# Reading a nanobody interface with phosphoribosyl-ATP pyrophosphatase

An arginine projects from a helix of bacterial phosphoribosyl-ATP pyrophosphatase, with lysines on either side of it. It belongs to a largely helical site that also offers tyrosines, acidic side chains and nonpolar surface. This enzyme is our target, and our binder is a nanobody of 122 residues.

Target sequence: MTDAVLSRLAATIRERRAAAADTSYTRQLLDAGPKRCAKKLGEEAAETIIAALSEDDDALTGEAADLVYHLIVLLESRDIAFDDVVAKLEKRMGVSGLAEKEARKSSSGC

Starting binder: EVQLVESGGGLVQPGGSLRLSCAASGFTISSYEMSWVRQAPGKGLEWIGEIDTDGDTYYNPSLKSLVTISRDNSKNTLYLQMNSLRAEDTATYYCTARDGRSRQYATVPAYWGQGTTVTVSS

Structure prediction before any mutation:
């Protein structure tokens, strides 16, 4: 399932932060810090846009995969779990159902 | 045809300084992400830092105050300045090159030098 793959990717990225020092690209990005991670994300976003406008579906799909990877790395560099992003998206996708839930929870100050 | 040749290693006393060089041929270093990595005897590889194609530098936080990475594009040469050297800095030092356009998130750099050895000992 798609969710399982993204969860495994996020867990792998987190593990690279805690692993013994090696030459892993992920570890190098995390060691370099949020500035480096953010720059790589911006570059992949530009490559995704170029692929969408002037390359084939396979190229676009590959660039989109790279973009997702670098987004998760940036989040890890700021100690934000990818699951927190998923939770925000779930809330936004279920506005009518979530609105019902929020109405029931609003008195608690959730 | 691509070659990275490190030099400048040797024996240095604790507290000393040393500058390593990495001469590149077969490609233009300003078009690549250039890095320094080291391996102490019996240990794994440790990333030191890098200089990207825009000239921005990034460092391993544990080494940041001790090292400076620079390059001279006219000589196609990467440098690592090391200060306040300690016995634990004894290692083989490698320079590496990674194509910044590559889809790499779990792989080693594309090109490696043979390394230059630094020994910090009294």
């Amino acid at each position: 399932m798609t969710d399982a793959v993204l969860s495994r990717l996020a867990a792998t990225i987190r593990e690279r932060r805690a692993a013994a020092a090696d030459t892993s690209y992920t570890r190098q990005l995390l060691d370099a810090g949020p500035k480096r991670c953010a720059k790589k994300l911006g570059e992949e976003a530009a490559e995704t846009i170029i692929a969408a406008l002037s390359e084939d579906d396979d190229a676009l799909t590959g660039e989109a995969a790279d973009l997702v990877y670098h987004l998760i790395v940036l989040l890890e560099s700021r100690d934000i779990a990818f699951d927190d992003v998923v939770a925000k998206l779930e809330k936004r996708m279920g506005v009518s159902g979530l609105a019902e839930k929020e109405a029931r929870k609003s008195s608690s100050g959730c | 045809e691509v070659q990275l040749v490190e030099s400048g290693g040797g024996l240095v006393q604790p507290g000393g300084s040393l500058r390593l060089s990495c001469a590149a041929s077969g490609f233009t270093i300003s078009s690549y992400e250039m890095s320094w990595v080291r391996q102490a005897p019996g240990k794994g590889l440790e990333w030191i830092g890098e200089i990207d194609t825009d000239g921005d530098t990034y460092y391993n936080p544990s080494l940041k105050s001790l090292v400076t990475i620079s390059r001279d594009n006219s000589k196609n040469t990467l440098y690592l300045q090391m200060n306040s050297l300690r016995a634990e800095d004894t290692a083989t030092y490698y320079c590496t090159a990674r194509d910044g356009r590559s889809r790499q998130y779990a792989t080693v750099p594309a090109y490696w030098g043979q390394g230059t050895t630094v020994t910090v000992s009294s």

None of these binders has been made or tested; structures and binding effects alike are computed. Numbering runs sequentially along each chain and follows no antibody scheme.

At the start, the binder's Glu33 in CDR1 and Glu50, Asp52, Asp54 and Asp56 in CDR2 form salt bridges with a basic patch of the target: Arg36, Lys39 and Lys40. From the binder's framework, Leu45 rests on target Thr23, and Trp47 on target Gln28, Asp31 and Ala32. Each step edits the parent sequence, meaning the best binder so far.

## Step 1: Arg98 and Tyr105

With glycine in place of Arg98 and glutamine in place of Tyr105, does the binder hold more tightly or more loosely? Both sit in CDR3, where Arg98 lies against target Tyr25 and Tyr105 grazes target Leu9 and Asp66.

Result: More loosely, by prediction, so the parent sequence stays. The variant has no reliable pose. Losing the arginine's packing or the aromatic ring could each be responsible.

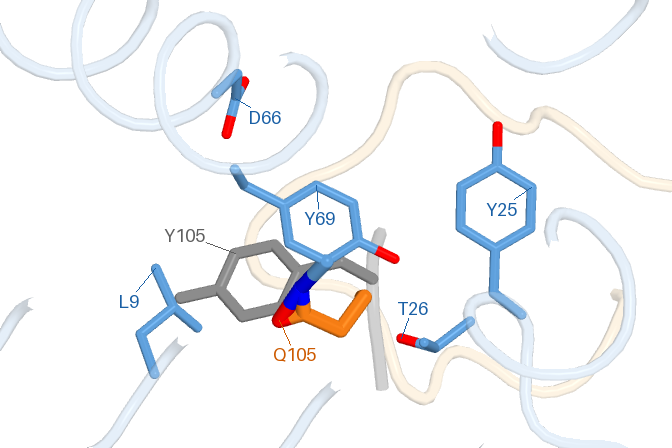
Glutamine (orange) in place of Tyr105 (gray), with target residues including Tyr25, Asp66 and Tyr69 in blue. In every panel, a dashed line is a polar contact in that particular model; the discussion ignores those that don't recur across predictions.

## Step 2: Tyr58 and Tyr105

Would glutamate in place of Tyr58, with phenylalanine in place of Tyr105, strengthen the grip? Tyr58, in CDR2, covers target Ala32 and Arg36, while Tyr105 only brushes the target.

Result: No, the predicted grip weakens. The pose is uncertain, but another acid near target Arg36 may be a poor exchange for a ring. The missing hydroxyl at 105 could also matter.

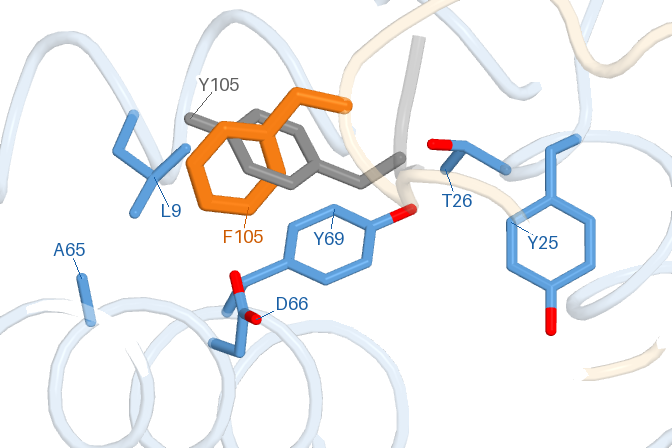
Phenylalanine in place of Tyr105, near target Tyr25, Asp66 and Tyr69.

## Step 3: Glu33 and Tyr105

What happens to affinity with tryptophan in place of Glu33 and valine in place of the lightly engaged Tyr105? Glu33 bridges to target Arg36 and Lys40, though it sits near the like charge of target Glu43.

Result: Predicted affinity decreases. No dependable pose emerges. Tryptophan adds bulk and cannot form salt bridges, while valine shortens the reach of CDR3, so either could hurt.

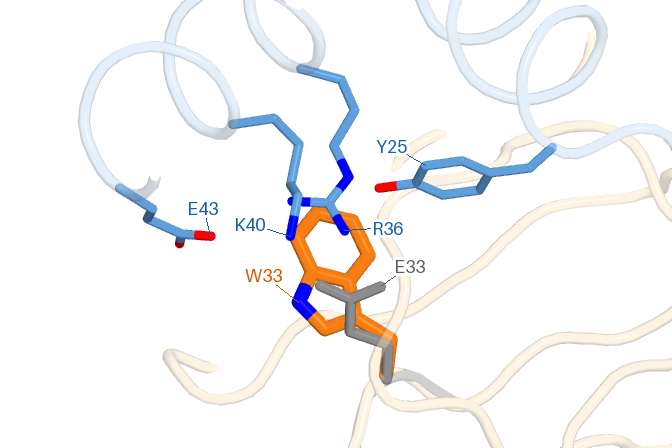
Tryptophan in place of Glu33, laid onto the parent's pose beside target Arg36, Lys40 and Glu43.

## Step 4: Glu50 and Tyr59

Is binding unaffected by aspartate in place of Glu50 and lysine in place of Tyr59, both in CDR2? Glu50 pairs with target Arg36, and Tyr59 skims target Asp31 and Ala32.

Result: No, binding is expected to drop. The new contacts are unresolved. A shorter acid may reach the arginine poorly, and lysine adds positive charge to a loop facing a basic patch.

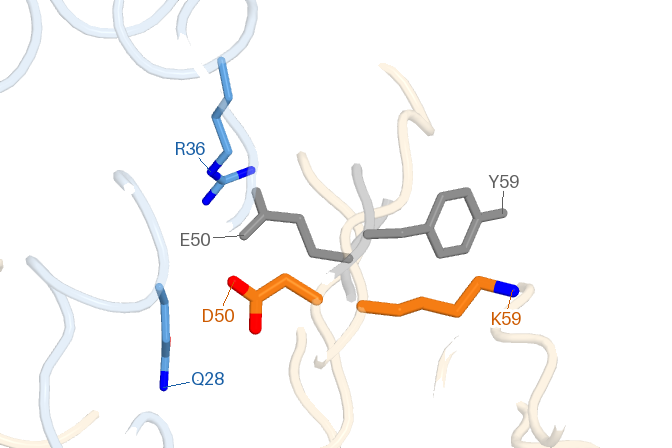
Aspartate in place of Glu50 and lysine in place of Tyr59, with target Gln28 and Arg36.

## Step 5: Glu33

Does aspartate in place of Glu33, the partner of target Arg36 and Lys40, make binding tighter or looser?

Result: Neither; it is predicted to bind about as well, and the parent sequence is kept. Retaining the charge may be enough here, though the pose is too uncertain to confirm the salt bridges.

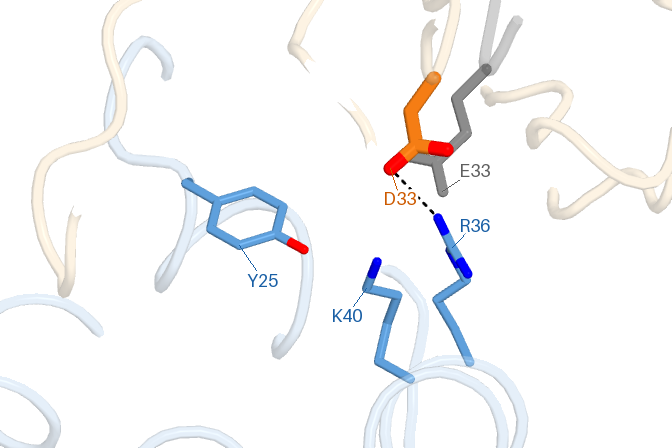
Aspartate in place of Glu33, with target Tyr25, Arg36 and Lys40.

## Step 6: Tyr58 and Arg98

Would asparagine in place of Tyr58 and threonine in place of Arg98 improve the hold? The tyrosine leans on target Ala32 and Arg36, the arginine on target Tyr25.

Result: No, the modelled hold weakens. The variant cannot be placed with confidence. Both replacements are smaller, so lost packing is a plausible cause at either position.

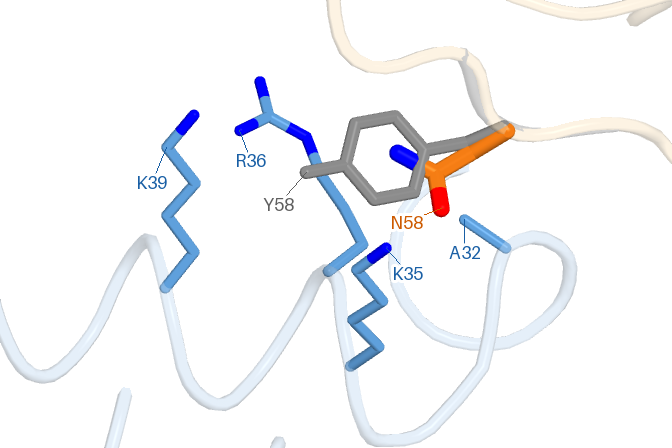
Asparagine in place of Tyr58, laid onto the parent's pose near target Ala32, Lys35 and Arg36.

## Step 7: Glu33

How does affinity respond to glutamine in place of Glu33, which pairs with target Arg36 and Lys40?

Result: Computed affinity falls, with no trustworthy pose. Glutamine keeps the length and loses the charge, whereas the tolerated aspartate does the reverse. We can infer that charge matters more than length here.

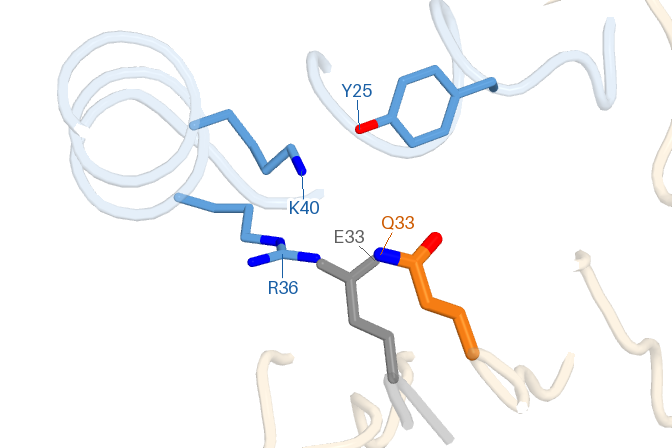
Glutamine in place of Glu33, with target Tyr25, Arg36 and Lys40.

## Step 8: Arg103

Would leucine in place of Arg103 leave binding unchanged? This CDR3 arginine only just reaches target Glu63 and Asp66.

Result: No, predicted binding drops. There is no settled pose to inspect, but a purely nonpolar side chain probably suits these acidic neighbours poorly.

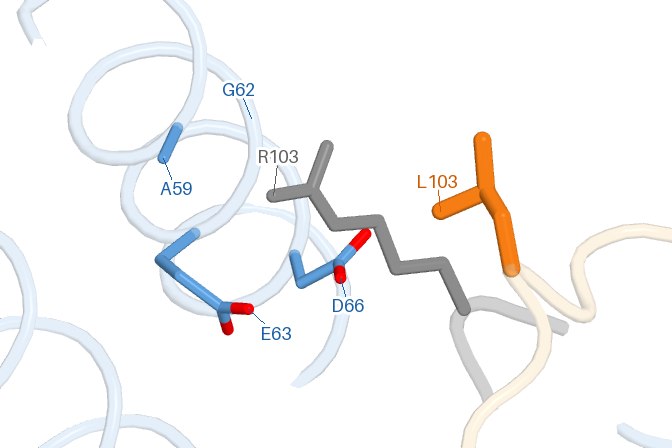
Leucine in place of Arg103, near target Glu63 and Asp66.

## Step 9: Glu50 and Tyr58

Is binding tighter or looser with lysine in place of Glu50 and valine in place of Tyr58? Both old residues engage target Arg36, and Tyr58 also meets target Ala32.

Result: Looser, in the prediction. The geometry is unclear, but lysine would turn attraction to the arginine into repulsion, and valine offers less surface than a ring.

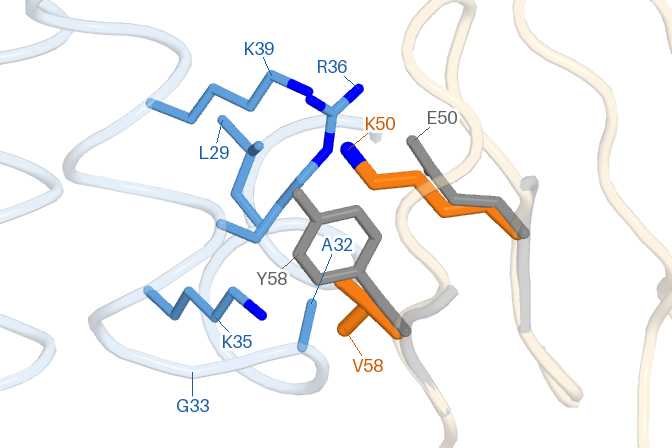
Lysine in place of Glu50 and valine in place of Tyr58, laid onto the parent's pose near target Ala32 and Arg36.

## Step 10: Gly100

Would proline in place of Gly100 strengthen the grip? This CDR3 glycine hydrogen-bonds through its backbone to target Lys40.

Result: Yes, predicted binding strengthens, and Pro100 enters the parent sequence. Proline itself hardly meets Lys40. Elsewhere, binder Glu50 now packs against target Arg36, and binder Tyr105 hydrogen-bonds to target Asp66. Proline restricts backbone motion, so it may hold the loop in a useful shape.

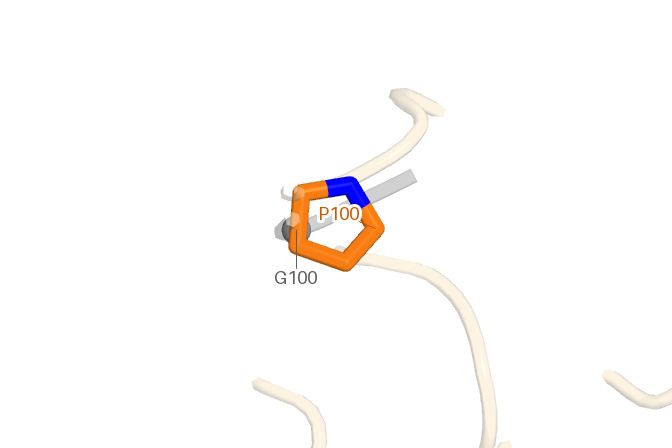
Proline in place of Gly100, with no target residue near enough to draw.

## Step 11: Glu50 and Arg98

What do aspartate in place of Glu50 and glycine in place of Arg98 do to affinity? Glu50 packs and pairs with target Arg36; Arg98 rests on target Tyr25, close to the positive target Lys40.

Result: Predicted affinity decreases sharply, and no reliable pose remains. Any relief of repulsion seems outweighed by lost reach or packing. Both edits appear in earlier unfavorable pairs, but neither is tested alone.

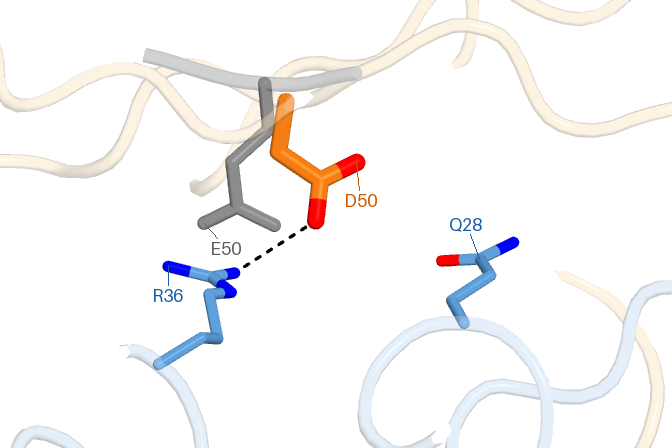
Aspartate in place of Glu50, with target Gln28 and Arg36.

## Step 12: Val108

Is it true that proline in place of Val108, a CDR3 residue grazing target Thr23, leaves binding unaffected?

Result: Yes, predicted binding is essentially unaffected, and the parent sequence stays. Proline grazes Thr23 just as valine does. Binder Tyr58 loses a contact with target Lys35, at no evident cost.

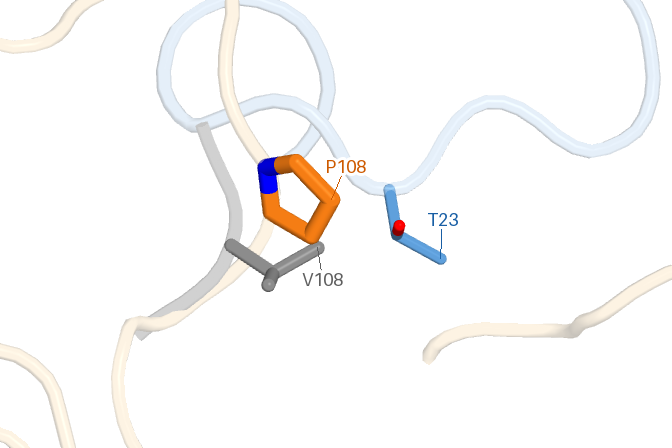
Proline in place of Val108, beside target Thr23.

## Step 13: Arg103 and Val108

Does histidine in place of Arg103, together with proline in place of Val108, tighten or loosen binding? Arg103 now forms salt bridges with target Glu63 and Asp66, while Val108 skims target Thr23.

Result: Binding is predicted to tighten, and both edits are carried forward. His103 fits against target Gly62 and Asp66 and hydrogen-bonds to the latter; Pro108 makes no lasting contact. The binder loses some packing on target Lys35 and Arg36. Since proline alone is neutral, the gain may come from histidine's fit or from the combination.

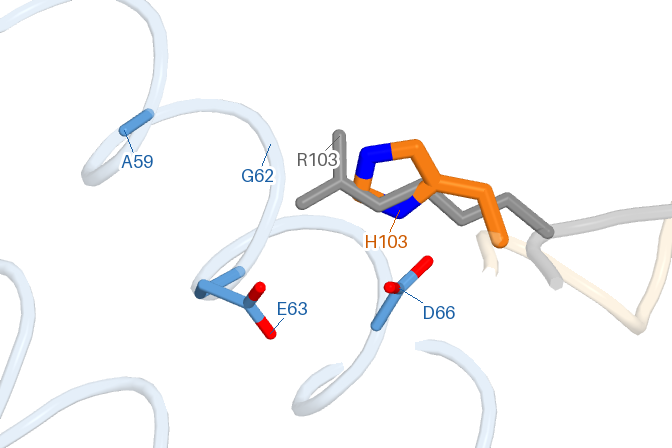
Histidine in place of Arg103, with target Gly62, Glu63 and Asp66.

## Step 14: Tyr58

Would glutamine in place of Tyr58, which lies over target Ala32 and Arg36, give a firmer grip?

Result: No, the computed grip is far weaker, and the pose becomes uncertain. This edit isolates position 58. A flat ring probably covers the alanine and the arginine's long side chain in a way that a flexible amide cannot.

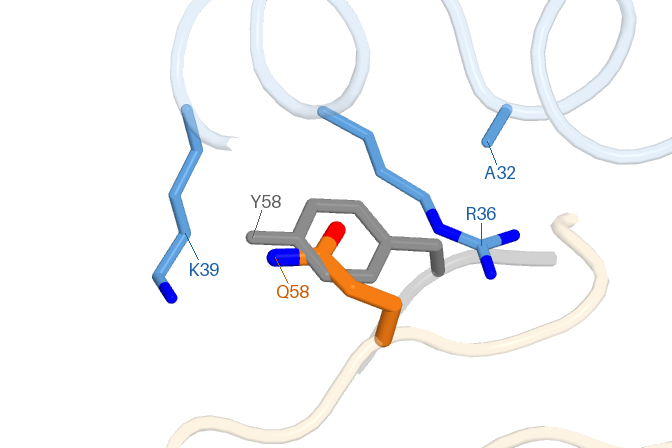
Glutamine in place of Tyr58, with target Ala32, Arg36 and Lys39.

## Step 15: Tyr105

How does serine in place of Tyr105 affect affinity? In the current parent sequence, this ring sits against target Tyr25 and Tyr69.

Result: Predicted affinity falls steeply. Serine still touches Tyr69 but loses Tyr25, suggesting that it is too small to span the target's two rings.

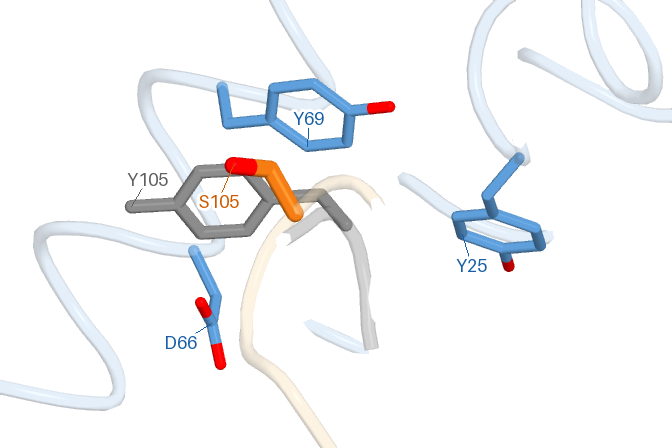
Serine in place of Tyr105, with target Tyr25, Asp66 and Tyr69.

## Step 16: Ala106

Would phenylalanine in place of Ala106 leave binding as it is? This CDR3 alanine has no consistent contact with the target.

Result: No, binding is predicted to rise, and Phe106 joins the parent sequence. Its ring nestles among target Leu9, Thr12, Ile13, Arg16 and Thr26, and its backbone hydrogen-bonds to Arg16. The pose shifts: binder Tyr105 leaves target Tyr25 and gains a backbone hydrogen bond with target Thr26, while the lost packing on target Lys35 and Arg36 returns. Burial of nonpolar surface is the likely benefit.

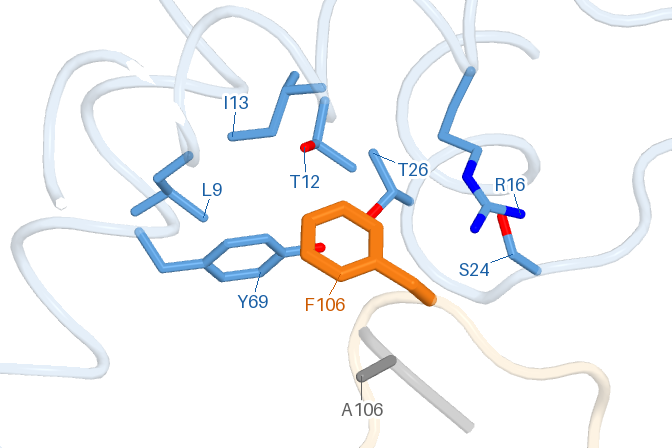
Phenylalanine in place of Ala106 among target Leu9, Thr12, Ile13, Arg16 and Thr26, with the old binder laid onto the new pose.

## Step 17: Tyr105 and Pro109

Is the hold tighter or looser with arginine in place of Tyr105 and tryptophan in place of Pro109? Tyr105 hydrogen-bonds to target Thr26 and Asp66 and rests on target Tyr69. Pro109, further along CDR3, brushes target Thr23 and Gln28.

Result: Far looser, by prediction. Arg105 forms salt bridges with target Glu44 and Asp66, and Trp109 meets target Gln28. However, position 105 loses Thr26 and Tyr69, and binder Thr107 loses its backbone bond to target Tyr25. New salt bridges apparently cannot compensate for a poorly seated loop, whichever edit disturbs it.

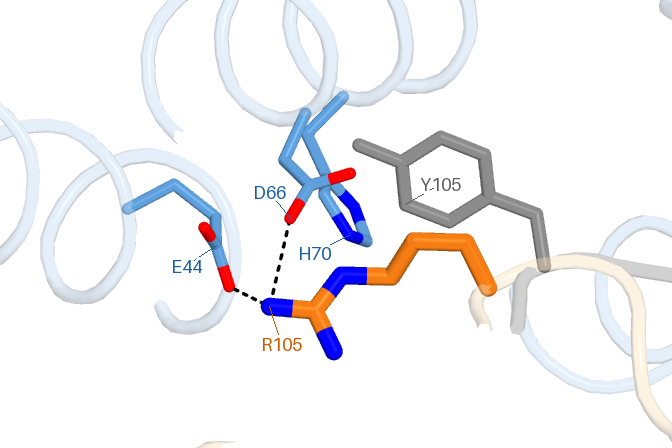
Arginine in place of Tyr105 near target Glu44, Asp66 and His70, with the old binder laid onto the new pose.

## Step 18: His103 and Thr107

Would arginine in place of His103 and leucine in place of Thr107 strengthen binding? His103 hydrogen-bonds to target Asp66, and Thr107 pairs backbone to backbone with target Tyr25.

Result: Yes, modelled binding strengthens, and both edits are kept. Arg103 regains its salt bridges with target Glu63 and Asp66, Leu107 preserves the backbone bond, and binder Tyr105 gains packing on target Tyr25 and Asp66. Both arginine and histidine have now featured in gains, so the preference at 103 may depend on the surrounding loop. Leucine's own contacts do not explain the improvement.

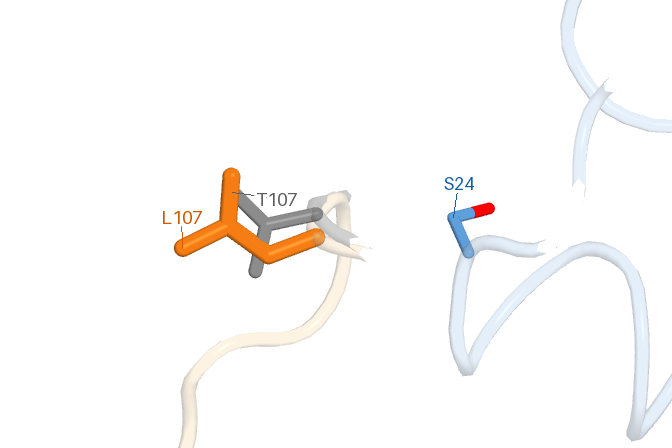
Leucine in place of Thr107, beside target Ser24.

## Step 19: Glu50 and Tyr105

What is the effect on affinity of tyrosine in place of Glu50 and asparagine in place of Tyr105? Glu50 bridges to target Arg36, while Tyr105 engages target Tyr25, Thr26, Asp66 and Tyr69.

Result: Expected affinity decreases greatly, and the parent sequence stands. Tyr50 touches target Gln28 and Arg36 but offers a hydrogen bond instead of the salt bridge. Asn105 loses Asp66 while keeping its other partners, and binder Trp47 slips off target Ala32. Either edit could account for the decline.

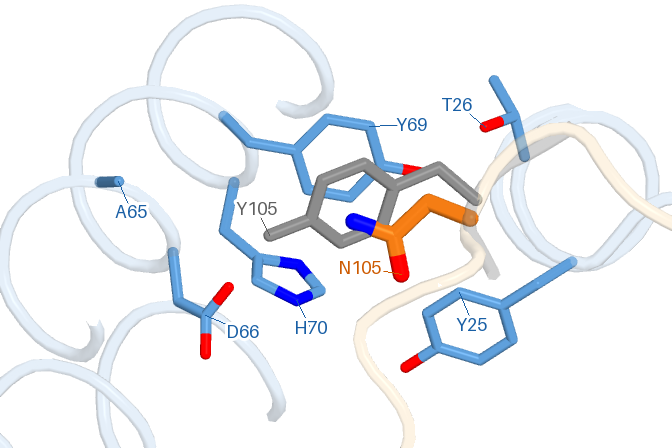
Asparagine in place of Tyr105, with target Tyr25, Thr26, Asp66 and Tyr69.

## What does this target want from a binder?

The best design overall comes from step 18 and is predicted to bind far better than the start. It differs by Pro100, Phe106, Leu107 and Pro108, all in CDR3, and its interface is modelled with confidence.

Final binder: EVQLVESGGGLVQPGGSLRLSCAASGFTISSYEMSWVRQAPGKGLEWIGEIDTDGDTYYNPSLKSLVTISRDNSKNTLYLQMNSLRAEDTATYYCTARDPRSRQYFLPPAYWGQGTTVTVSS

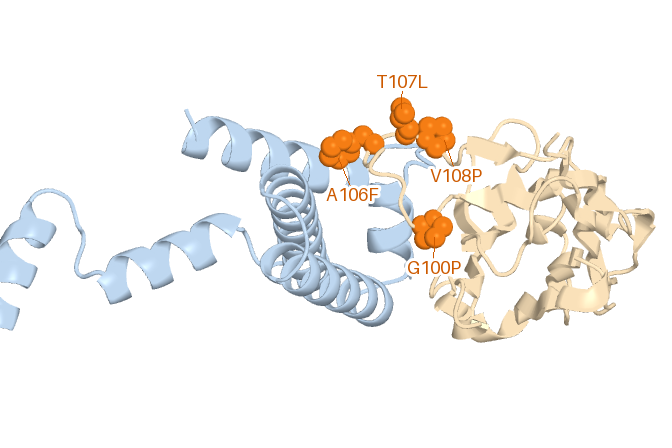
The final complex, with the target pale blue, the binder pale orange and side chains that differ from the start as orange spheres.

The predictions favor an acidic face opposite target Arg36, Lys39 and Lys40. On the binder, that means either acid at 33 and glutamate at 50, with the ring of Tyr58 alongside. Asp52, Asp54 and Asp56 add salt bridges, and Leu45 and Trp47 add packing, though no step varies them.

In CDR3, they favor proline at 100, a side chain at 103 that can bond with target Asp66, tyrosine at 105, and phenylalanine at 106 to cover the patch around target Leu9 and Ile13. Arg98 and the backbone of Leu107 engage target Tyr25, although the evidence at those positions comes only from paired edits, as does any benefit of Pro108.

They argue against neutralizing Glu33, putting leucine at 103, or trading Tyr58 or Tyr105 for smaller polar residues. They also suggest avoiding edits that gain salt bridges at the expense of the loop's backbone bonds to target Tyr25 and Thr26.